Interviewer: What is the target?

Designer: A Sphingomonas protein annotated as containing a lysozyme inhibitor LprI-like N-terminal domain. The binder is a nanobody.

Interviewer: The target's sequence, possibly just one domain, is: MSIIIATLLLTAADPCSGSTTRDVEQCLAVNLARADAVLNRYYTAAVARLTRDQELTALAKLRTSEREWIAYRDTECDAVYENWKGGTIRGAVSLSCRTALTKARTMAIWQNWLTYADTTPPILPKPQGER

The starting nanobody is: QVKLEESGGGLVQAGGSLRLSCAASGSISDIDVMGWFRQAPGKEREFVADIVILRSNTYYADSVKGRFTIYRDNYKNTVYLQMNSLKPEDTAVYYCNADDEVRDLDYWGQGTQVTVSS

Co-folded model of the target and the binder:
């Protein structure tokens, strides 16, 4: 009991801390992949809810909205990349742009699809928006 | 709840190889990242490598890059750490870690000893 509790208090070291420039960008790519994985879980839960509730028109529009949002994220962060392409930090700025937009999208999906108007608990916990 | 079981530790001579395994069971569909940490006597636990389960992106500590490879078995909910060109400074207890980022929960194995002799 006590040993398990002590083990659970240990957190993973931040992989981006103290890294070289190349390692910082690789670490930021992993952070983006983590944010993508989390978004996928919230999106999949929203799809499942709308399917279960037989809200097929809303479901179709959510699927279209997600495709358009992906295109928006890619275009927006490509523009940010081109604005910085002469600098050594351009890769990191683009990855941070994508991560921030992905976390914002997760919050929007939760707010719109995974909550209830009454006091019913949300289907998934409120996402951790650290920006 | 997720349970992690490490295996594959042992004694090996410098320059040798070992493969560590971490088998996950329980609520494994909620795990986003699995990885390895290590702790040498008198030192703090340090990151070794991790893998994002959905996308298979991997990341390594500088001290192991090029020598260690993390990968997963798509059929067994198992993550491996292939350790090549082992050095005495790789001697440590190796811990498997799994992270549920949605619920902010970490899971840890009990550790497996790796000892690299000169």
């Amino acid at each position: 009991m006590s040993i398990i509790i002590a083990t659970l208090l240990l957190t993973a070291a931040d992989p981006c801390s103290g890294s070289t420039t190349r390692d910082v960008e690789q670490c930021l790519a992993v952070n983006l992949a983590r944010a993508d994985a989390v978004l996928n879980r919230y999106y999949t839960a929203a799809v499942a809810r709308l399917t279960r509730d037989q809200e097929l028109t809303a479901l179709a529009k959510l699927r279209t909205s997600e495709r358009e949002w992906i295109a928006y994220r890619d275009t927006e962060c490509d523009a940010v990349y081109e604005n910085w392409k002469g600098g050594t930090i351009r890769g990191a700025v683009s990855l941070s742009c994508r991560t921030a937009l992905t976390k914002a999208r997760t919050m929007a999906i939760w707010q719109n699809w995974l909550t209830y108007a009454d006091t019913t608990p949300p289907i998934l916990p409120k996402p951790q928006g650290e920006r | 709840q997720v349970k992690l079981e490490e295996s594959g530790g042992g004694l090996v001579q410098a320059g040798g190889s070992l493969r560590l395994s971490c088998a996950a069971s329980g609520s494994i569909s909620d795990i986003d990242v699995m990885g390895w940490f290590r702790q040498a006597p008198g030192k703090e636990r340090e990151f070794v490598a991790d893998i994002v389960i959905l996308r298979s992106n991997t990341y390594y500590a500088d001290s192991v890059k090029g020598r260690f490879t993390i990968y997963r078995d798509n059929y067994k909910n198992t993550v491996y750490l292939q350790m090549n060109s082992l050095k005495p400074e790789d001697t440590a207890v190796y811990y498997c870690n799994a992270d549920d980022e949605v619920r902010d929960l970490d899971y840890w194995g009990q550790g497996t000893q790796v000892t690299v002799s000169s």

Where is the site?

Designer: Mainly on the target's helical stretch from Asp23 to Tyr42, with loop residues including Leu124 and Pro125. Numbering is sequential along each chain, with no antibody scheme. All structures and outcomes here are computed predictions, not laboratory measurements.

Interviewer: The first step changes the nanobody by p.Asp32Asn/p.Asp50Thr/p.Asp100Thr. What happens?

Designer: It ranks lower, so the starting design remains the baseline. Asp32 in CDR1 and Asp100 in CDR3 form salt bridges with the target's Arg41, and Asp50 in CDR2 forms one with its Arg34. With all three neutral, the variant has no reliable placement. Lost charge pairing is a likely cause, but no single substitution can be blamed.

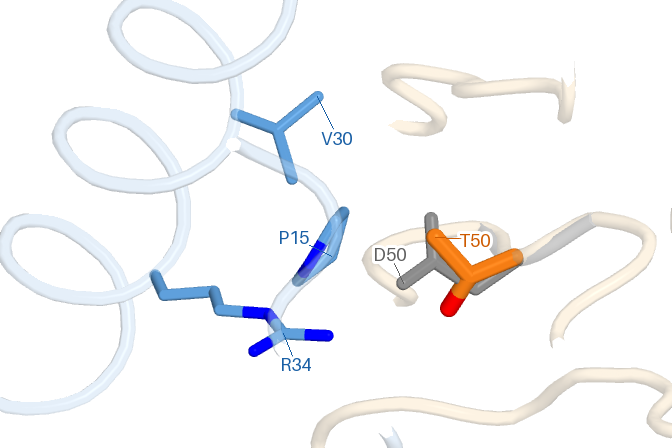
The p.Asp50Thr substitution overlaid on the earlier pose near Val30 and Arg34, with the old side chain gray, the new one orange and target residues blue. These views use one predicted model apiece and draw its polar contacts as dashes; only those that persist from model to model count as bonds in the text.

Interviewer: What about p.Tyr59Gln, in CDR2?

Designer: That ranks lower than the baseline. Tyr59 rests against the target's Gln26, Cys27 and Val30, and with glutamine the binding arrangement becomes uncertain. A flexible amide probably cannot replace the ring's broad surface.

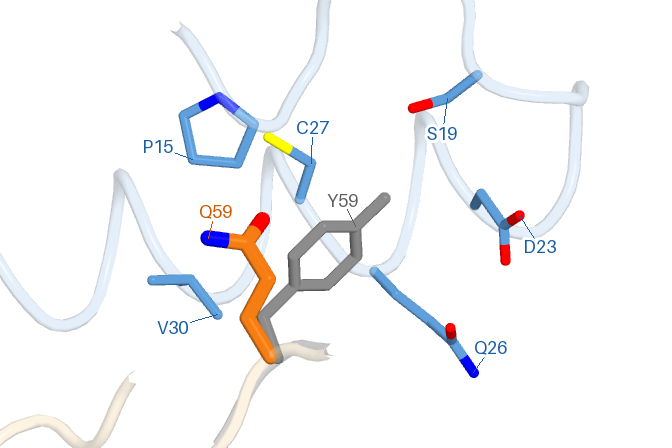
The p.Tyr59Gln substitution overlaid on the earlier pose beside target Gln26, Cys27 and Val30.

Interviewer: And p.Tyr59Asn?

Designer: It also ranks lower, and no dependable pose emerges. Asparagine is shorter than glutamine, so it presumably leaves that same patch poorly covered.

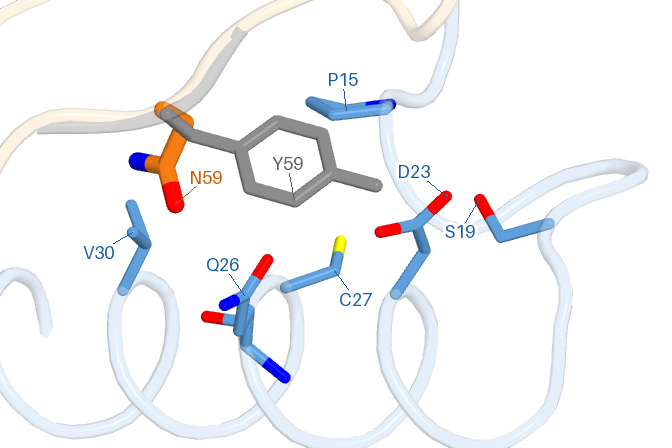
The p.Tyr59Asn substitution superimposed on the earlier pose near target Gln26, Cys27 and Val30.

Interviewer: How does p.Arg103Tyr fare, in CDR3?

Designer: It ranks higher and becomes the baseline. Arg103 puts a positive charge near the target's Arg41, whereas tyrosine lies against the target's Leu124 and Pro125. Relief from repulsion and new nonpolar contact may both contribute, since aromatic rings sit well against proline.

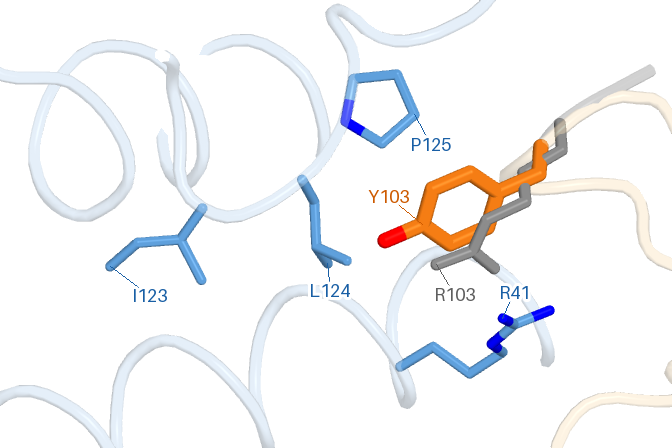
The p.Arg103Tyr substitution with target Arg41, Leu124 and Pro125.

Interviewer: What does p.Asp30Glu do in CDR1?

Designer: The ranking is about level, so Asp30 stays. Both acids form a salt bridge with the target's Arg41. Glutamate exchanges a backbone hydrogen bond to that arginine for packing, and the nanobody's Thr58 loses its backbone hydrogen bond to the target's Gln26. Keeping the charge may matter more than side-chain length here.

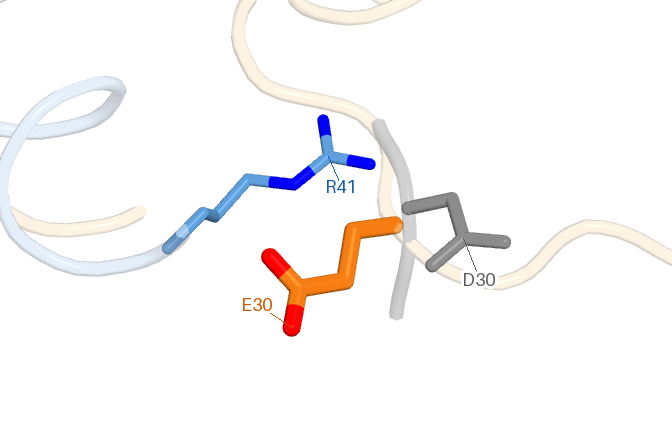
The p.Asp30Glu substitution beside target Arg41.

Interviewer: What does p.Tyr59Asn give with Tyr103 in place?

Designer: A far lower ranking. In this baseline Tyr59 touches the target's Gln26 and Cys27, and the variant cannot be placed with confidence. The CDR3 gain apparently does not make up for losing this ring.

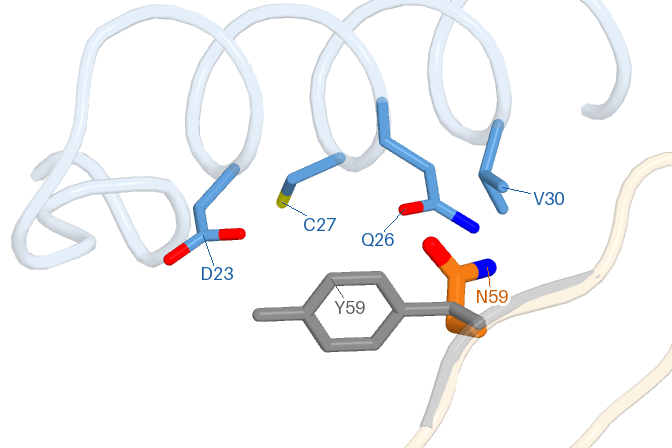
The p.Tyr59Asn substitution overlaid on the earlier pose near target Gln26, Cys27 and Val30.

Interviewer: And its neighbor, with p.Thr58Phe?

Designer: The design holds roughly the same rank, and threonine is retained. Either residue makes a backbone hydrogen bond to the target's Gln26. The ring adds no contact, which suggests that the main chain does the work at this position.

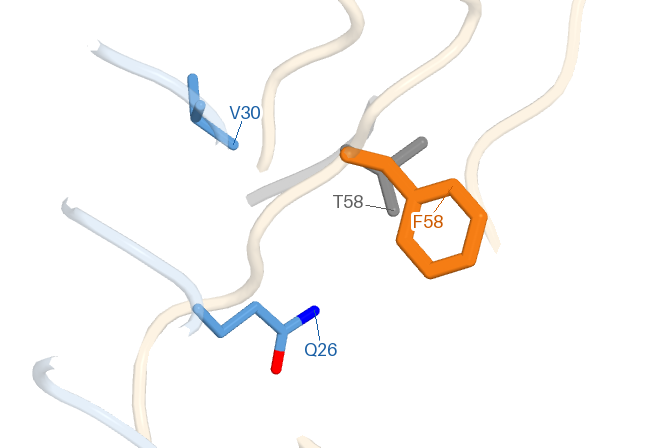
The p.Thr58Phe substitution with target Gln26 and Val30.

Interviewer: Still in CDR2, what comes of p.Asn57Leu?

Designer: This one ranks higher and is carried forward. Asn57 touches the target's Val30 and Ala33, and leucine keeps both while reaching Ala29. Those side chains offer an amide no hydrogen bonds, so a hydrocarbon is plausibly a better match. The gain comes even though the nanobody's Asp99 loses a salt bridge to the target's Arg34.

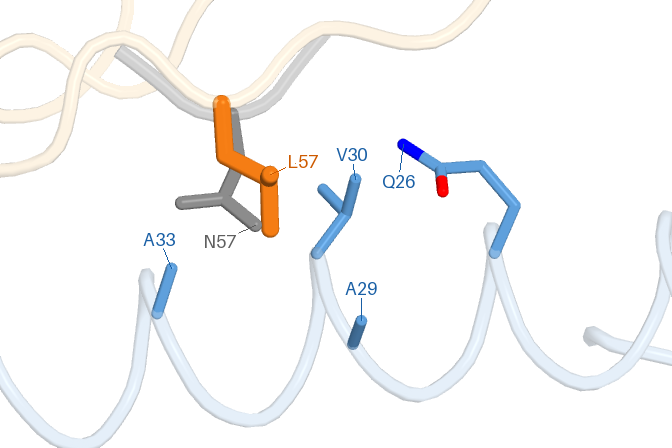
The p.Asn57Leu substitution against target Ala29, Val30 and Ala33.

Interviewer: How about p.Arg55Ile/p.Glu101Met/p.Tyr103His?

Designer: Together they rank far lower. In CDR2, Ile55 still touches the target's Ala33 but lacks the arginine's salt bridge to Asp36. In CDR3, Met101 contacts the target's Arg34 and Val38 but cannot form glutamate's salt bridge to Arg34, and His103 keeps Pro125 while losing Leu124.

Elsewhere, the nanobody's Val52 and Val102 lose contact with Arg34 and Pro125 respectively, while Tyr59 regains Val30. The missing salt bridges are plausible causes, but their effects cannot be separated from the rest.

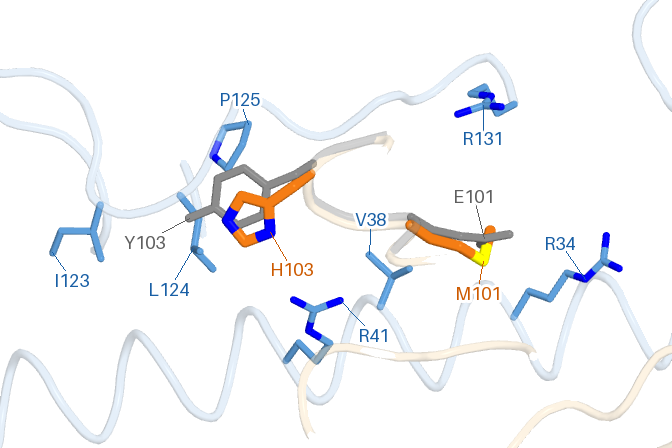
The p.Glu101Met/p.Tyr103His substitutions with target Arg34, Val38, Leu124 and Pro125.

Interviewer: And p.Asp30Asn/p.Glu101Arg/p.Tyr103His?

Designer: That combination also ranks far below the baseline, with no trustworthy pose. It removes the acids paired with the target's Arg41 and Arg34, along with the tyrosine on Leu124 and Pro125. Arg101 could also repel Arg34, though this step does not isolate that effect.

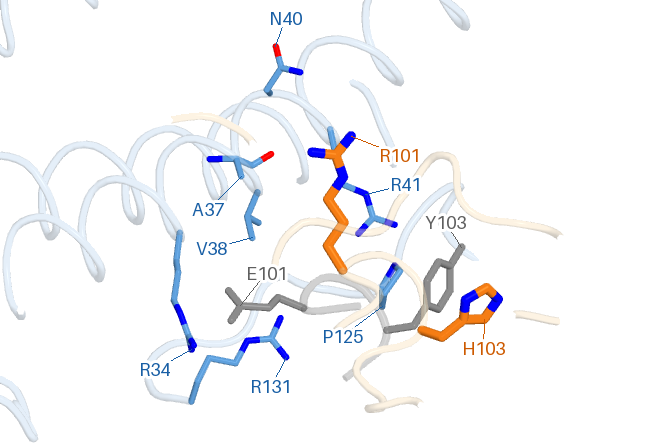
The p.Glu101Arg/p.Tyr103His substitutions overlaid on the earlier pose near target Arg34, Arg41 and Pro125.

Interviewer: What follows from p.Asp99Val/p.Glu101Asp/p.Asp106Asn, all in CDR3?

Designer: The result ranks higher, and all three enter the baseline. Asp101 keeps glutamate's salt bridge with the target's Arg34, while its packing shifts from Arg34 to Val38. Val99 only grazes Arg34, where Asp99 has no stable contact, and neither residue at 106 engages the target consistently. The nanobody's Asp50 also loses its bridge to Arg34.

Shedding two unpaired charges might help, but the contacts do not clearly explain the gain, and the credit belongs to the set.

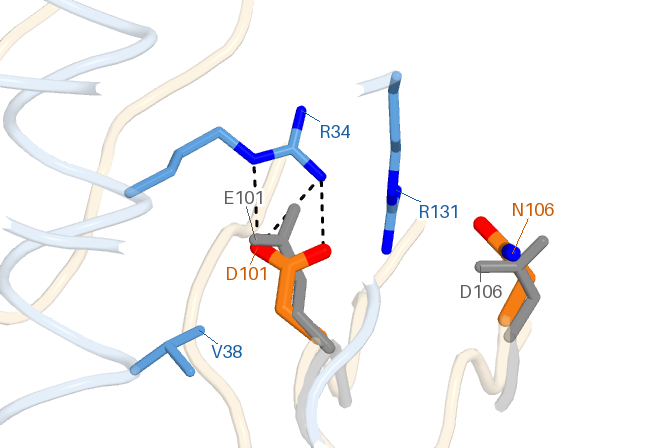
The p.Glu101Asp/p.Asp106Asn substitutions with target Arg34, Val38 and Arg131.

Interviewer: What is the effect of p.Asp104Trp in the same loop?

Designer: It ranks far lower. Asp104 touches the target's Gln128, and with tryptophan the complex has no convincing arrangement. The bulky ring may not fit, or the acid may be useful near the target's Arg131. The lone Gln128 contact says little about why the drop is so large.

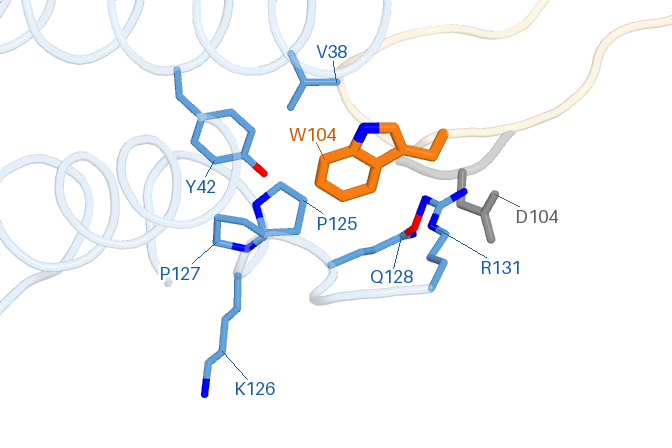
The p.Asp104Trp substitution superimposed on the earlier pose near target Pro125, Gln128 and Arg131.

Interviewer: Back in CDR2, what about p.Leu57Met?

Designer: The rank is essentially unchanged, so leucine stays. Methionine still covers the target's Val30 and Ala33, though it gives up Ala29, and the nanobody's Asp104 loses touch with Gln128. Either nonpolar side chain seems adequate.

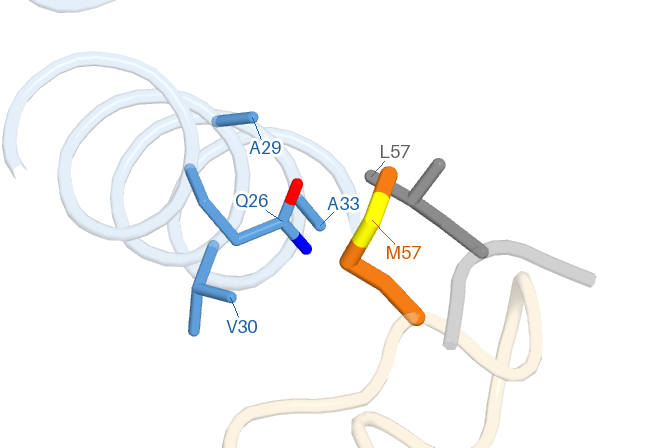
The p.Leu57Met substitution beside target Ala29, Val30 and Ala33.

Interviewer: How does p.Tyr59Asn do on the present baseline?

Designer: It ranks lower, although this time there is a pose to inspect. Tyrosine sits against the target's Gln26, Cys27 and Val30, while asparagine only brushes Gln26 and Val30. Elsewhere, the nanobody's Arg55 gains contact with Ala33 and its Asp104 loses Gln128. The thinner coverage supports the idea that position 59 needs the ring's surface.

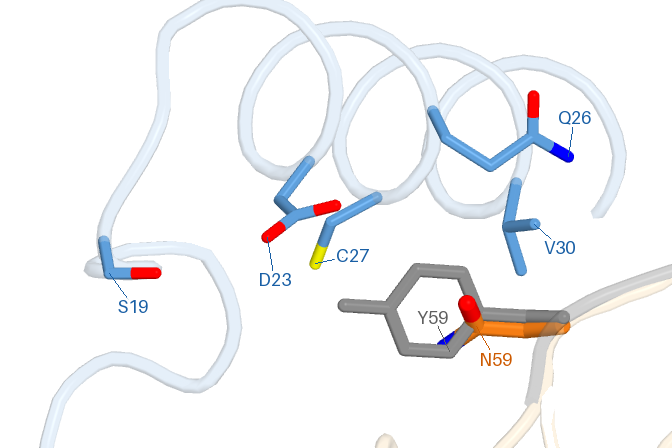
The p.Tyr59Asn substitution with target Gln26, Cys27 and Val30.

Interviewer: And p.Asp101Ser, in CDR3?

Designer: Serine ranks far lower. Asp101 pairs with the target's Arg34 and touches Val38, and without it the pose becomes unreliable. This substitution is made alone, so it is the clearest evidence that position 101 needs an acid. That reading also fits the combinations containing methionine or arginine there.

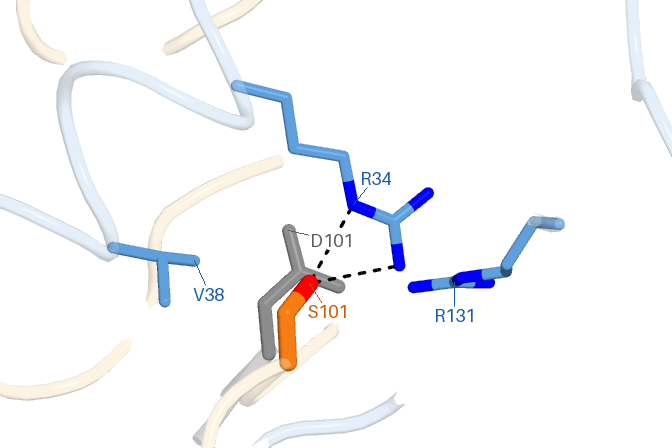
The p.Asp101Ser substitution overlaid on the earlier pose near target Arg34 and Val38.

Interviewer: What happens with p.Asp50Leu, in CDR2?

Designer: It ranks higher and becomes the baseline. Asp50 no longer has a consistent partner, while leucine settles against the target's Val30. The nanobody's Asp101 loses its Val38 contact and Asp104 its Gln128 contact, but replacing an idle charge with nonpolar packing probably outweighs that. The context differs from p.Asp50Thr, which removes a working salt bridge alongside two others.

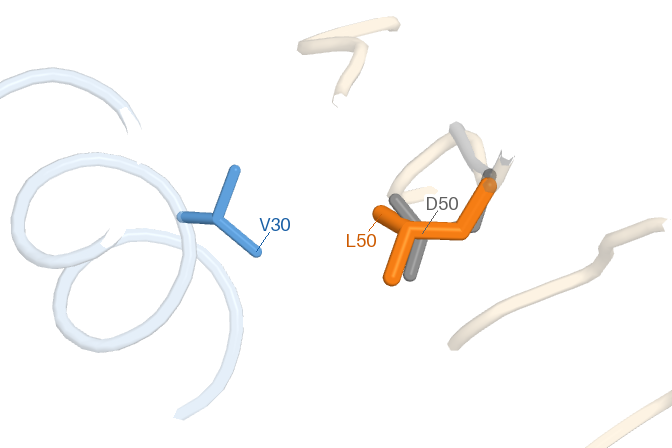
The p.Asp50Leu substitution beside target Val30.

Interviewer: Which design is best overall?

Designer: That last one, carrying p.Asp50Leu/p.Asn57Leu/p.Asp99Val/p.Glu101Asp/p.Arg103Tyr/p.Asp106Asn. It ranks far higher than the start and has a confidently predicted interface, though whether it really binds is unknown.

Its sequence is: QVKLEESGGGLVQAGGSLRLSCAASGSISDIDVMGWFRQAPGKEREFVALIVILRSLTYYADSVKGRFTIYRDNYKNTVYLQMNSLKPEDTAVYYCNAVDDVYDLNYWGQGTQVTVSS

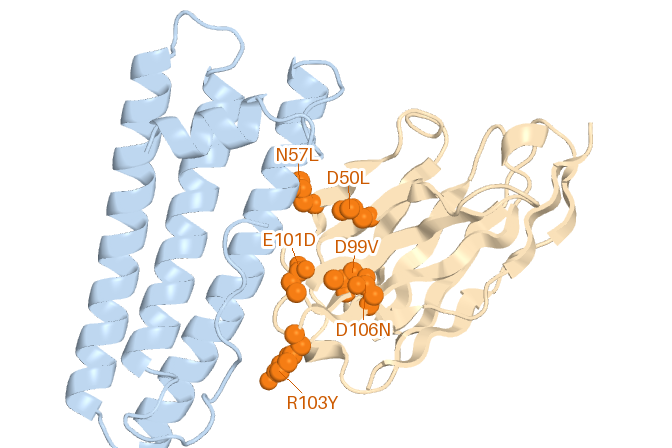
The whole final complex, with the target pale blue, the nanobody pale orange and side chains that differ from the start as orange spheres.

Interviewer: So what does this target want from a binder?

Designer: The predictions favor acids facing its arginines. The nanobody's Asp30, Asp32 and Asp100 pair with Arg41, Asp101 with Arg34 and, in the final design, Asp104 with Arg131. Glutamate does about as well at 30. The nanobody's Arg55 and Lys65 pair with the target's Asp36 and Asp23, though neither is tested alone.

They also favor nonpolar cover for the target's Ala29, Val30 and Ala33, from leucine or methionine at nanobody position 57 and leucine at 50 once that aspartate is unpaired. Tyrosine is preferred at 59, against the target's Gln26 and Cys27, and at 103, against its Leu124 and Pro125.

The things to avoid, by these predictions, are an amide at 59, arginine at 103 near the target's Arg41, tryptophan at 104, and removal of acids that hold salt bridges, most clearly at 101.